# Nanobody variants against a putative bacterial URI domain endonuclease

The target is a putative bacterial endonuclease containing a URI domain.

Target sequence: MAAMAAAKSDVWFVYVARCADRTLYTGIARDVATRIAQHDAGKGARYTRGRGPLVVCAVRRCKSKTEALRLEIAVKKLPREEKEVLHDARRFRALARKLESERTQPKARARSKMKA

Starting nanobody: EVQLVESGGGLVQPGGSLTLSCAASGSTSGLFNMAWYRQAPGKKRELVAGITIGGVESYMDSVKGRFTISRDNAKNSVYLQMNSLRAEDTAVYYCAAFRSGRAWELYWGQGTLVTVSS

This is the structural model for those sequences.
């Protein structure tokens, strides 16, 4: 009982949603449907206040909040055209895999510069 | 698994109208927002209109006032009424649906072609 409940609490999602004004909002949540309902009711982030309803365009499941936060930051940095293709799960996964690779090899990039 | 089947595409003159339909079947419990995307030749697939499970509508700017999305939750269906069609509306239109739950999945139809030509 407790172990199954704990496993559920570790899963987080990154989502991208289109606001009423066509801007794209990126967020994280354990329950995306509930979070979208909060945004639509005007109880979400200040960025989304008055911009509901939100239409979810892309979602990716993450194994931890830390991974979701890292991915959220990366998605927010993307140009709009690259956010708009994240509905393709392969592209969203590719971004997540790229971030994991960069996290495990930060010194390799610094060495590359020094060798030049 | 959720299957989405679109219908209603075709050839229409500028200023004309079409109604697109999309029926969901399979494991349809937990369907969340549904949407219509379109992809014109050489362009990226773009979100045209979306509708929440509660019936709240969202549109891209270029179709506002011309297109109307609606859904029938009892039939697990979504519709796109397209009026005042323009040449730039020519595209393959795709129905899309999110199913919420422990695993969020985005499902797509096979697409229906809309051609707006003189």
């Amino acid at each position: 009982m407790a172990a199954m409940a704990a496993a559920k609490s570790d899963v987080w999602f990154v989502y991208v949603a289109r606001c009423a004004d066509r801007t794209l909002y990126t967020g994280i949540a354990r329950d995306v449907a509930t979070r979208i309902a909060q945004h639509d009711a005007g109880k979400g982030a200040r960025y989304t206040r008055g911009r509901g309803p939100l239409v979810v365009c892309a979602v990716r499941r993450c194994k931890s909040k830390t991974e979701a936060l890292r991915l959220e930051i990366a998605v927010k940095k993307l140009p709009r055209e690259e956010k708009e293709v994240l509905h393709d799960a392969r592209r969203f996964r590719a971004l997540a895999r790229k971030l994991e690779s960069e996290r495990t090899q930060p010194k390799a990039r610094a060495r590359s510069k020094m060798k030049a | 698994e959720v299957q989405l089947v679109e219908s209603g595409g075709g050839l229409v003159q500028p200023g004309g109208s079409l109604t697109l339909s999309c029926a969901a079947s399979g494991s349809t419990s937990g369907l969340f927002n549904m949407a219509w995307y379109r992809q014109a030749p050489g362009k990226k697939r773009e979100l045209v209109a979306g509708i929440t499970i509660g019936g709240v509508e969202s549109y891209m700017d270029s179709v506002k006032g011309r297109f109307t999305i609606s859904r029938d939750n009892a039939k697990n269906s979504v519709y796109l009424q397209m009026n005042s069609l323009r040449a730039e509306d020519t595209a393959v239109y795709y129905c899309a649906a999110f199913r919420s739950g422990r695993a969020w999945e985005l499902y797509w139809g096979q697409g229906t072609l809309v051609t707006v030509s003189s």

All structures and binding effects described here, however reasonable they look, are computed rather than measured.

## Trial 1: W104Q

W104Q, in CDR3, is favored by the calculation over the starting design. The tryptophan lies against target F13, V32, A33 and V59. Glutamine keeps the F13 contact, meets target D31 and hydrogen-bonds to the target backbone at R30 and V32. These bonds appear to outweigh the lost aromatic surface and a lost hydrogen bond from binder N33 to target V56. This variant becomes the current lead.

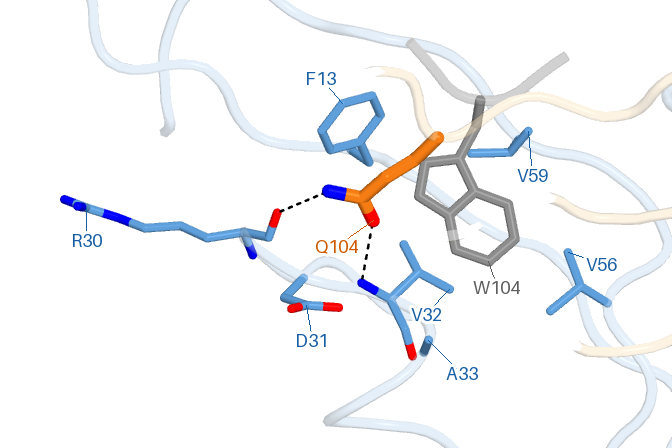
W104Q, with the old side chain in gray, the new one in orange and target residues, including F13, R30, D31 and V32, in blue. These views use one predicted model apiece and draw its polar contacts as dashes; the text goes by what most predictions agree on, which may be fewer bonds.

## Trial 2: S58Q/R102P

With S58Q in CDR2 and R102P in CDR3, computed binding goes up. Binder S58 only grazes target V55, whereas the longer glutamine rests against target R18 and V55 and hydrogen-bonds to the backbone of R18 and P53. Position 102 hardly reaches target F13 before or after, and binder N33 regains its bond to target V56. The contacts point toward Q58, but neither mutation is tested alone. Both are carried forward.

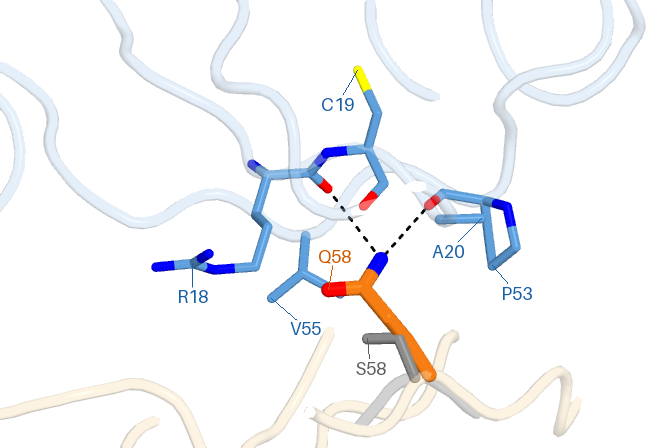
S58Q beside target R18, C19, P53 and V55.

## Trial 3: P102V/E105D

The CDR3 pair P102V/E105D leaves computed binding about the same. Old and new side chains alike just skim the target, position 102 at F13 and position 105 at V59, so there seems little to gain or lose. Neither mutation is kept.

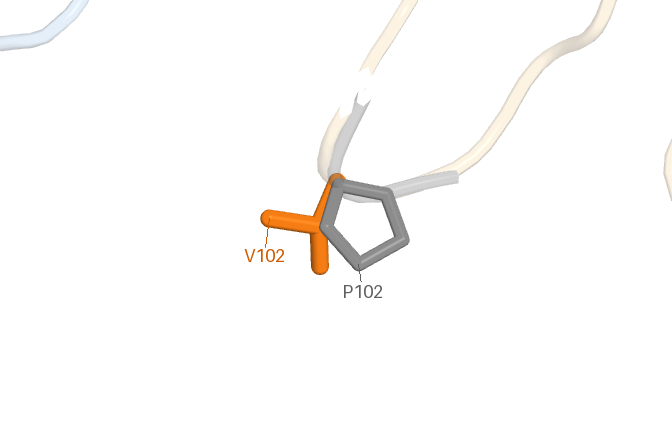
P102V, with no target residue near enough to be drawn.

## Trial 4: Q104N

Q104N underperforms the current lead in silico. Asparagine retains the amide, the contact with target F13 and the bond to the V32 backbone, but loses target R30 and D31. Being one methylene shorter, it probably cannot reach that loop. Q104 stays.

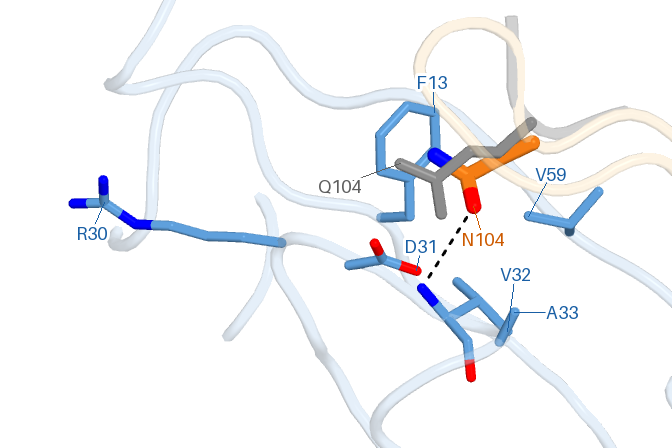
Q104N near target F13, R30, D31 and V32.

## Trial 5: F98L

F98L, in CDR3, is predicted to destabilize the complex greatly. The phenyl ring spans target V32, V56 and V59, while leucine reaches only V56. This hydrophobic patch, formed where a helix meets a strand, seems to need a broad side chain to cover it. The mutation is dropped.

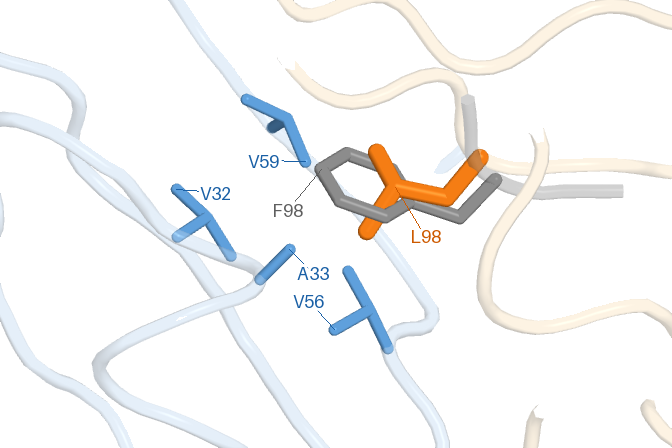
F98L against target V32, A33, V56 and V59.

## Trial 6: Q104V

The calculation strongly disfavors Q104V. The variant has no reliable modelled pose, so its contacts cannot be read. A short, branched hydrocarbon cannot make glutamine's bonds to the target backbone at R30 and V32, which may account for the loss.

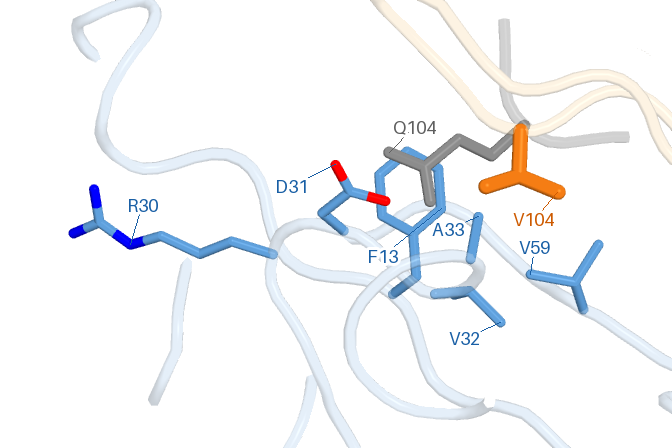
Q104V with target F13, R30, V32 and V59.

## Trial 7: Q104G

Computed binding goes down sharply with Q104G, and the binder's placement becomes uncertain. Glycine removes the side chain that engages target F13 and R30 through V32, and it may also loosen CDR3. The current lead is unchanged.

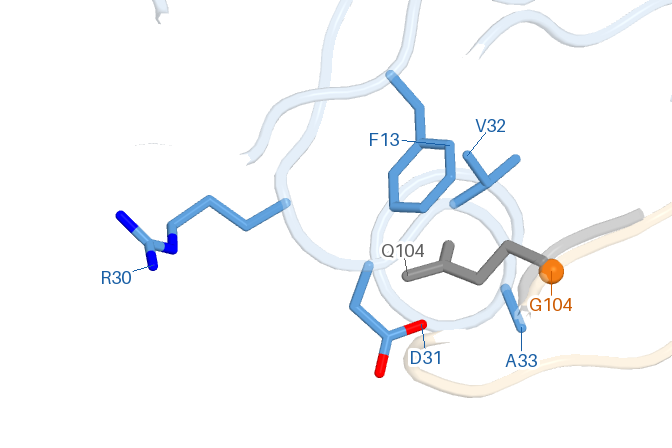
Q104G alongside target F13 and R30 through A33.

## Trial 8: G50I

G50I, in CDR2, is computed to be highly unfavorable and is not kept. The glycine makes only glancing contact with target V55, and no dependable structure emerges for the variant. Isoleucine may simply be too large for the space, although no contacts confirm this.

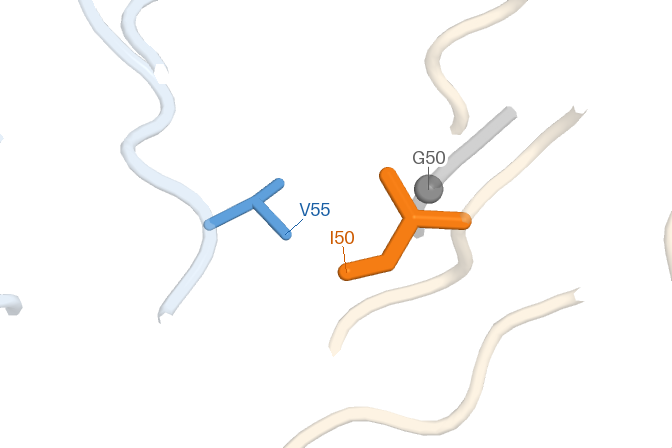
G50I next to target V55.

## Trial 9: F98D

F98D underperforms by a wide margin in silico, with no trustworthy binding mode. Aspartate would set a negative charge against target V32, V56 and V59, presumably giving up both its own hydration and the ring's hydrophobic packing. F98 stays.

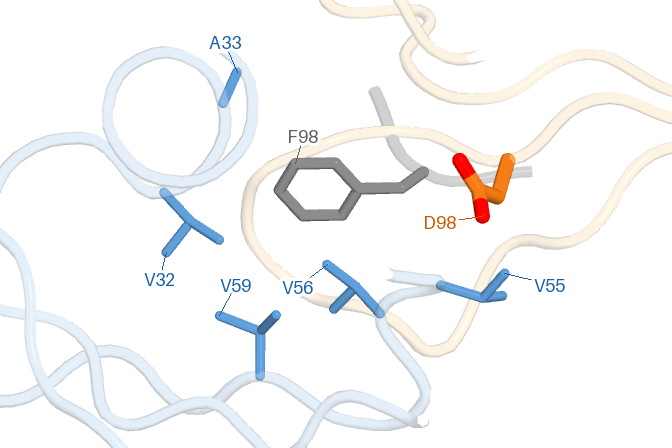
F98D among target V32, A33, V55, V56 and V59.

## Trial 10: A35F/E105L

Together, A35F in CDR1 and E105L in CDR3 are strongly disfavored by the calculation. Binder A35 has no consistent contact with the target, E105 only brushes target V59, and the variant cannot be placed with confidence. Crowding by the new ring is plausible, but the contacts do not explain the result or separate the mutations. Both are dropped.

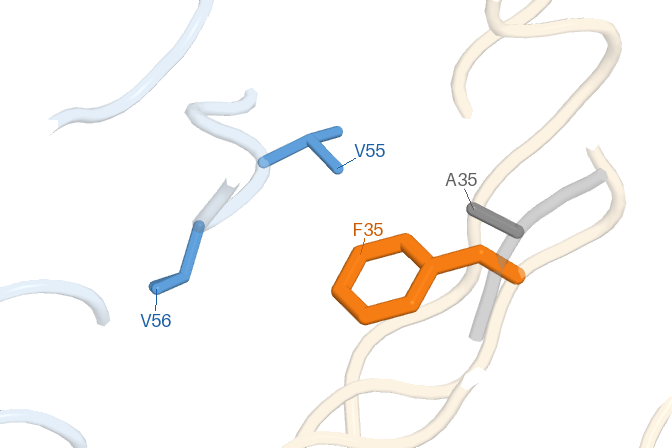
A35F near target V55 and V56.

## Trial 11: V56R

V56R, in the binder's CDR2, is predicted to stabilize the complex. Arginine preserves valine's contact with target P53 and adds a hydrogen bond to the backbone of target G52. The backbone of binder L47 also bonds to target R18. A long side chain with a donor at its tip probably suits this loop, since it can lie along the proline and still reach a carbonyl. The mutation joins the current lead.

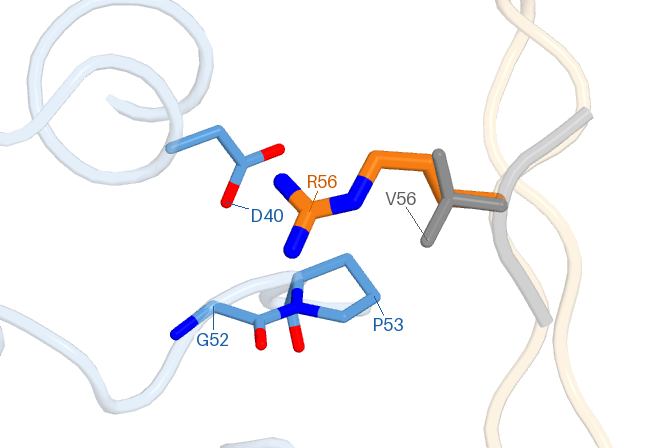
Binder V56R with target D40, G52 and P53.

## Trial 12: Q104Y

With Q104Y, computed binding goes down steeply. Tyrosine sits against target F13 and V59, as tryptophan does in the starting design, but lacks the bonds to the R30 and V32 backbone. Binder L106 also leaves target C57 and A58, and binder T52 leaves target P53. A new bond from binder R56 to the target D40 backbone apparently cannot compensate, and Q104 is retained.

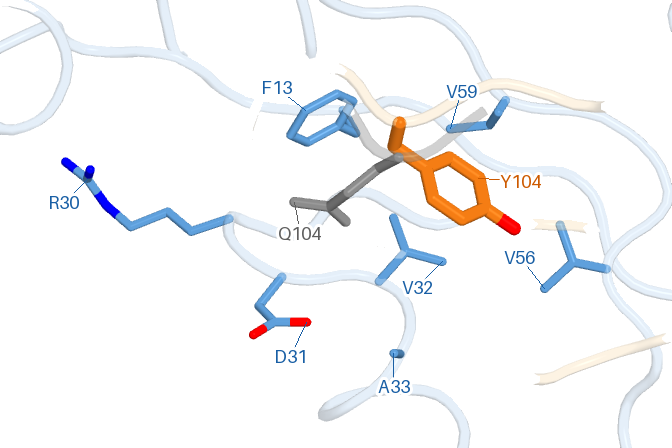
Q104Y beside target F13, R30, V32 and V59.

## Trial 13: N33R

N33R, in CDR1, is computed to be very unfavorable. Asparagine fits against target V55 and V56 and bonds to the V56 backbone. Arginine instead forms a salt bridge with target D40 and bonds to the L54 backbone. Nearby contacts rearrange: binder Y37 gains a bond to target V56, while binder L47 and R56 lose theirs to target R18 and G52. The salt bridge seems to come at the expense of the surrounding fit, so N33 stays.

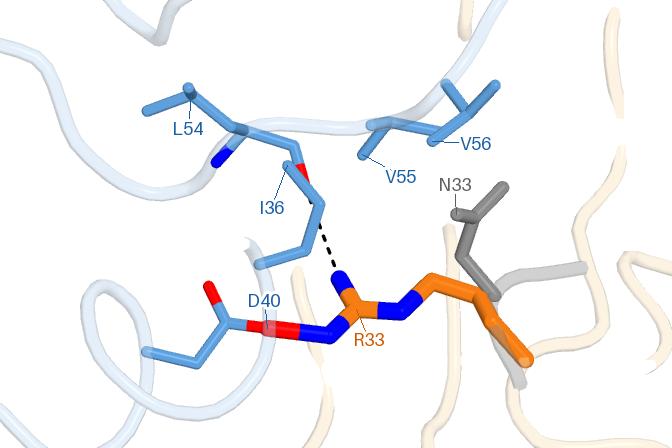
N33R with target D40, L54, V55 and V56.

## Trial 14: Q104L/L106Q

The CDR3 pair Q104L/L106Q is predicted to destabilize the complex severely. L104 touches target F13, V32 and V59 but has no side-chain hydrogen bonds to offer. Binder L106 lies on target C57 and A58, whereas Q106 only skims target C57 and H87. Either the lost bonds or the lost packing could be responsible, and neither mutation is kept.

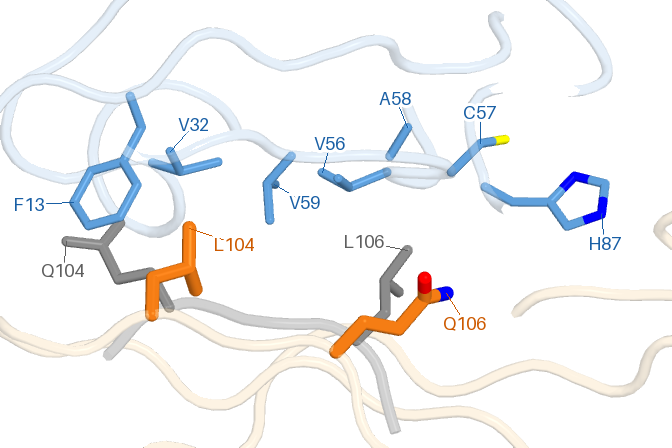
Q104L/L106Q near target F13, V32, C57, A58, V59 and H87.

## Trial 15: T52S

T52S, in CDR2, is about neutral in the calculation. Threonine rests on target P53, while serine, lacking the methyl group, hardly reaches P53 or D40. Binder Q58 also loses a bond to the target C19 backbone. These contacts appear to matter little, and the current lead keeps T52.

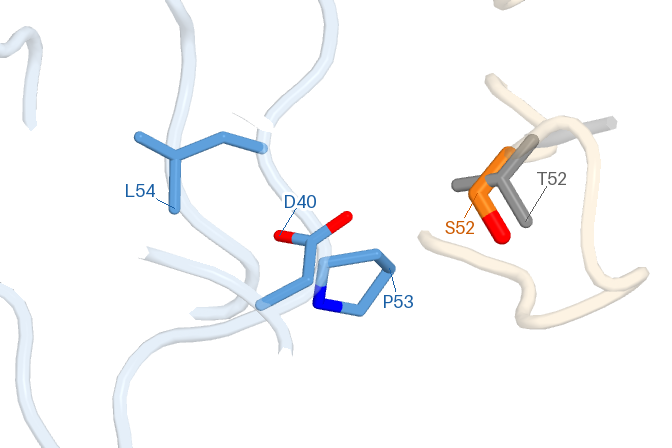
T52S beside target D40, P53 and L54.

## Trial 16: Q104R

Q104R greatly underperforms in silico and yields no reliable pose. Arginine can donate hydrogen bonds, but it is longer than glutamine and charged, and probably cannot meet the target backbone at R30 and V32 with the same geometry. It is not kept.

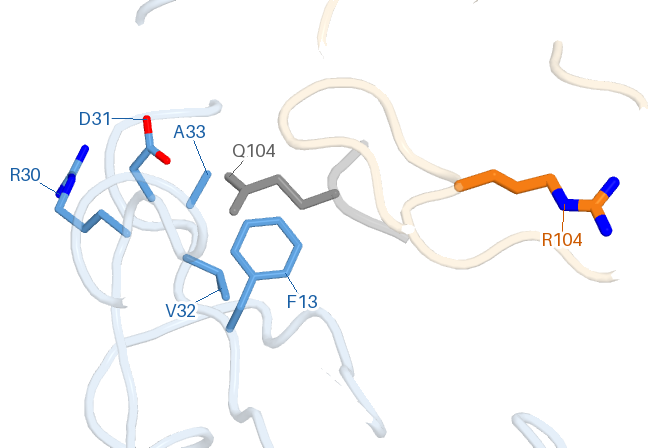
Q104R laid onto the current lead's pose, with target F13 and R30 through A33.

## Trial 17: F98I/E105T

The calculation heavily disfavors F98I/E105T in CDR3. Isoleucine holds target V56 and V59 but loses the ring's contacts with V32 and A33, and binder L106 comes off target C57 and A58. Position 105 remains at the edge of target V59. By analogy with F98L, losing the ring is the likelier cause, though this trial does not isolate it. Both mutations are dropped.

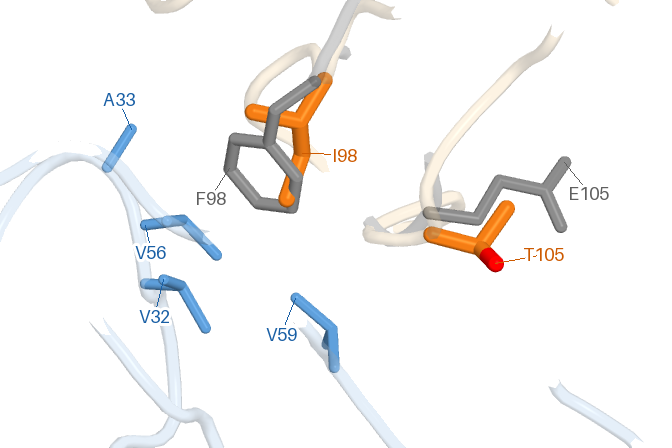
F98I/E105T with target V32, A33, V56 and V59.

## Trial 18: S100G

Computed binding is essentially unchanged by S100G in CDR3. Serine only brushes target A33 and glycine makes no lasting contact, which suggests that this side chain contributes little. S100 is retained.

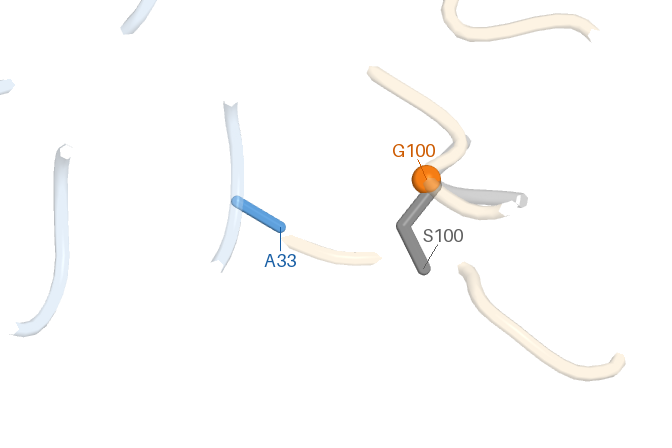
S100G next to target A33.

## The final design: W104Q/S58Q/R102P/V56R

The best design overall is the variant from trial 11, which carries W104Q/S58Q/R102P/V56R. It far outperforms the starting nanobody in silico, and its interface is predicted with confidence.

Final sequence: EVQLVESGGGLVQPGGSLTLSCAASGSTSGLFNMAWYRQAPGKKRELVAGITIGGREQYMDSVKGRFTISRDNAKNSVYLQMNSLRAEDTAVYYCAAFRSGPAQELYWGQGTLVTVSS

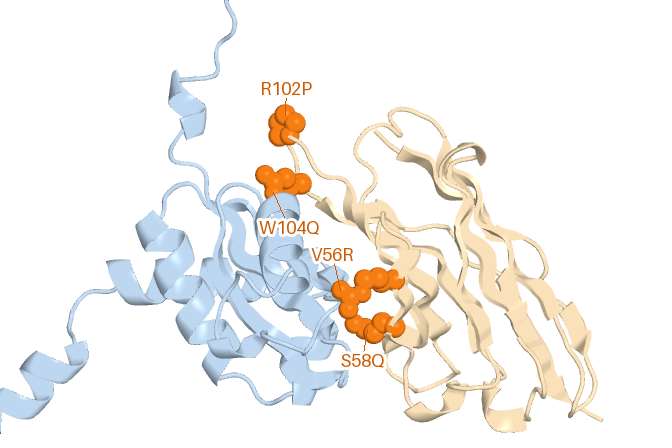
The whole final complex, with the target in pale blue, the binder in pale orange and the side chains that differ from the start as orange spheres.

## What this target wants from a binder

The predictions favor a hydrophobic center surrounded by side chains that hydrogen-bond to the target's backbone. At the center, binder F98 covers target V32, A33, V56 and V59, and every variant lacking that ring fares far worse. Binder L106, on target C57 and A58, and binder F32, on target A33 and I36, extend the packing, though neither is tested alone.

Around this center, reach seems to matter as much as polarity. The calculation prefers glutamine at binder 104 for target R30 and V32, asparagine at binder 33 for target V56, and arginine at binder 56 for target G52 and P53. Binder Q58, favored together with P102, bonds to target R18, C19 and P53. The framework adds contacts that no trial probes, including a salt bridge from binder D61 to target R22 and binder W108 against target H87.

The predictions argue against replacing binder Q104, even with asparagine, against aliphatic or acidic residues at 98, and against arginine at 33 despite its salt bridge. Bulk is disfavored at binder 50 and possibly at 35. The modest changes T52S, S100G and P102V/E105D are tolerated but bring no computed gain.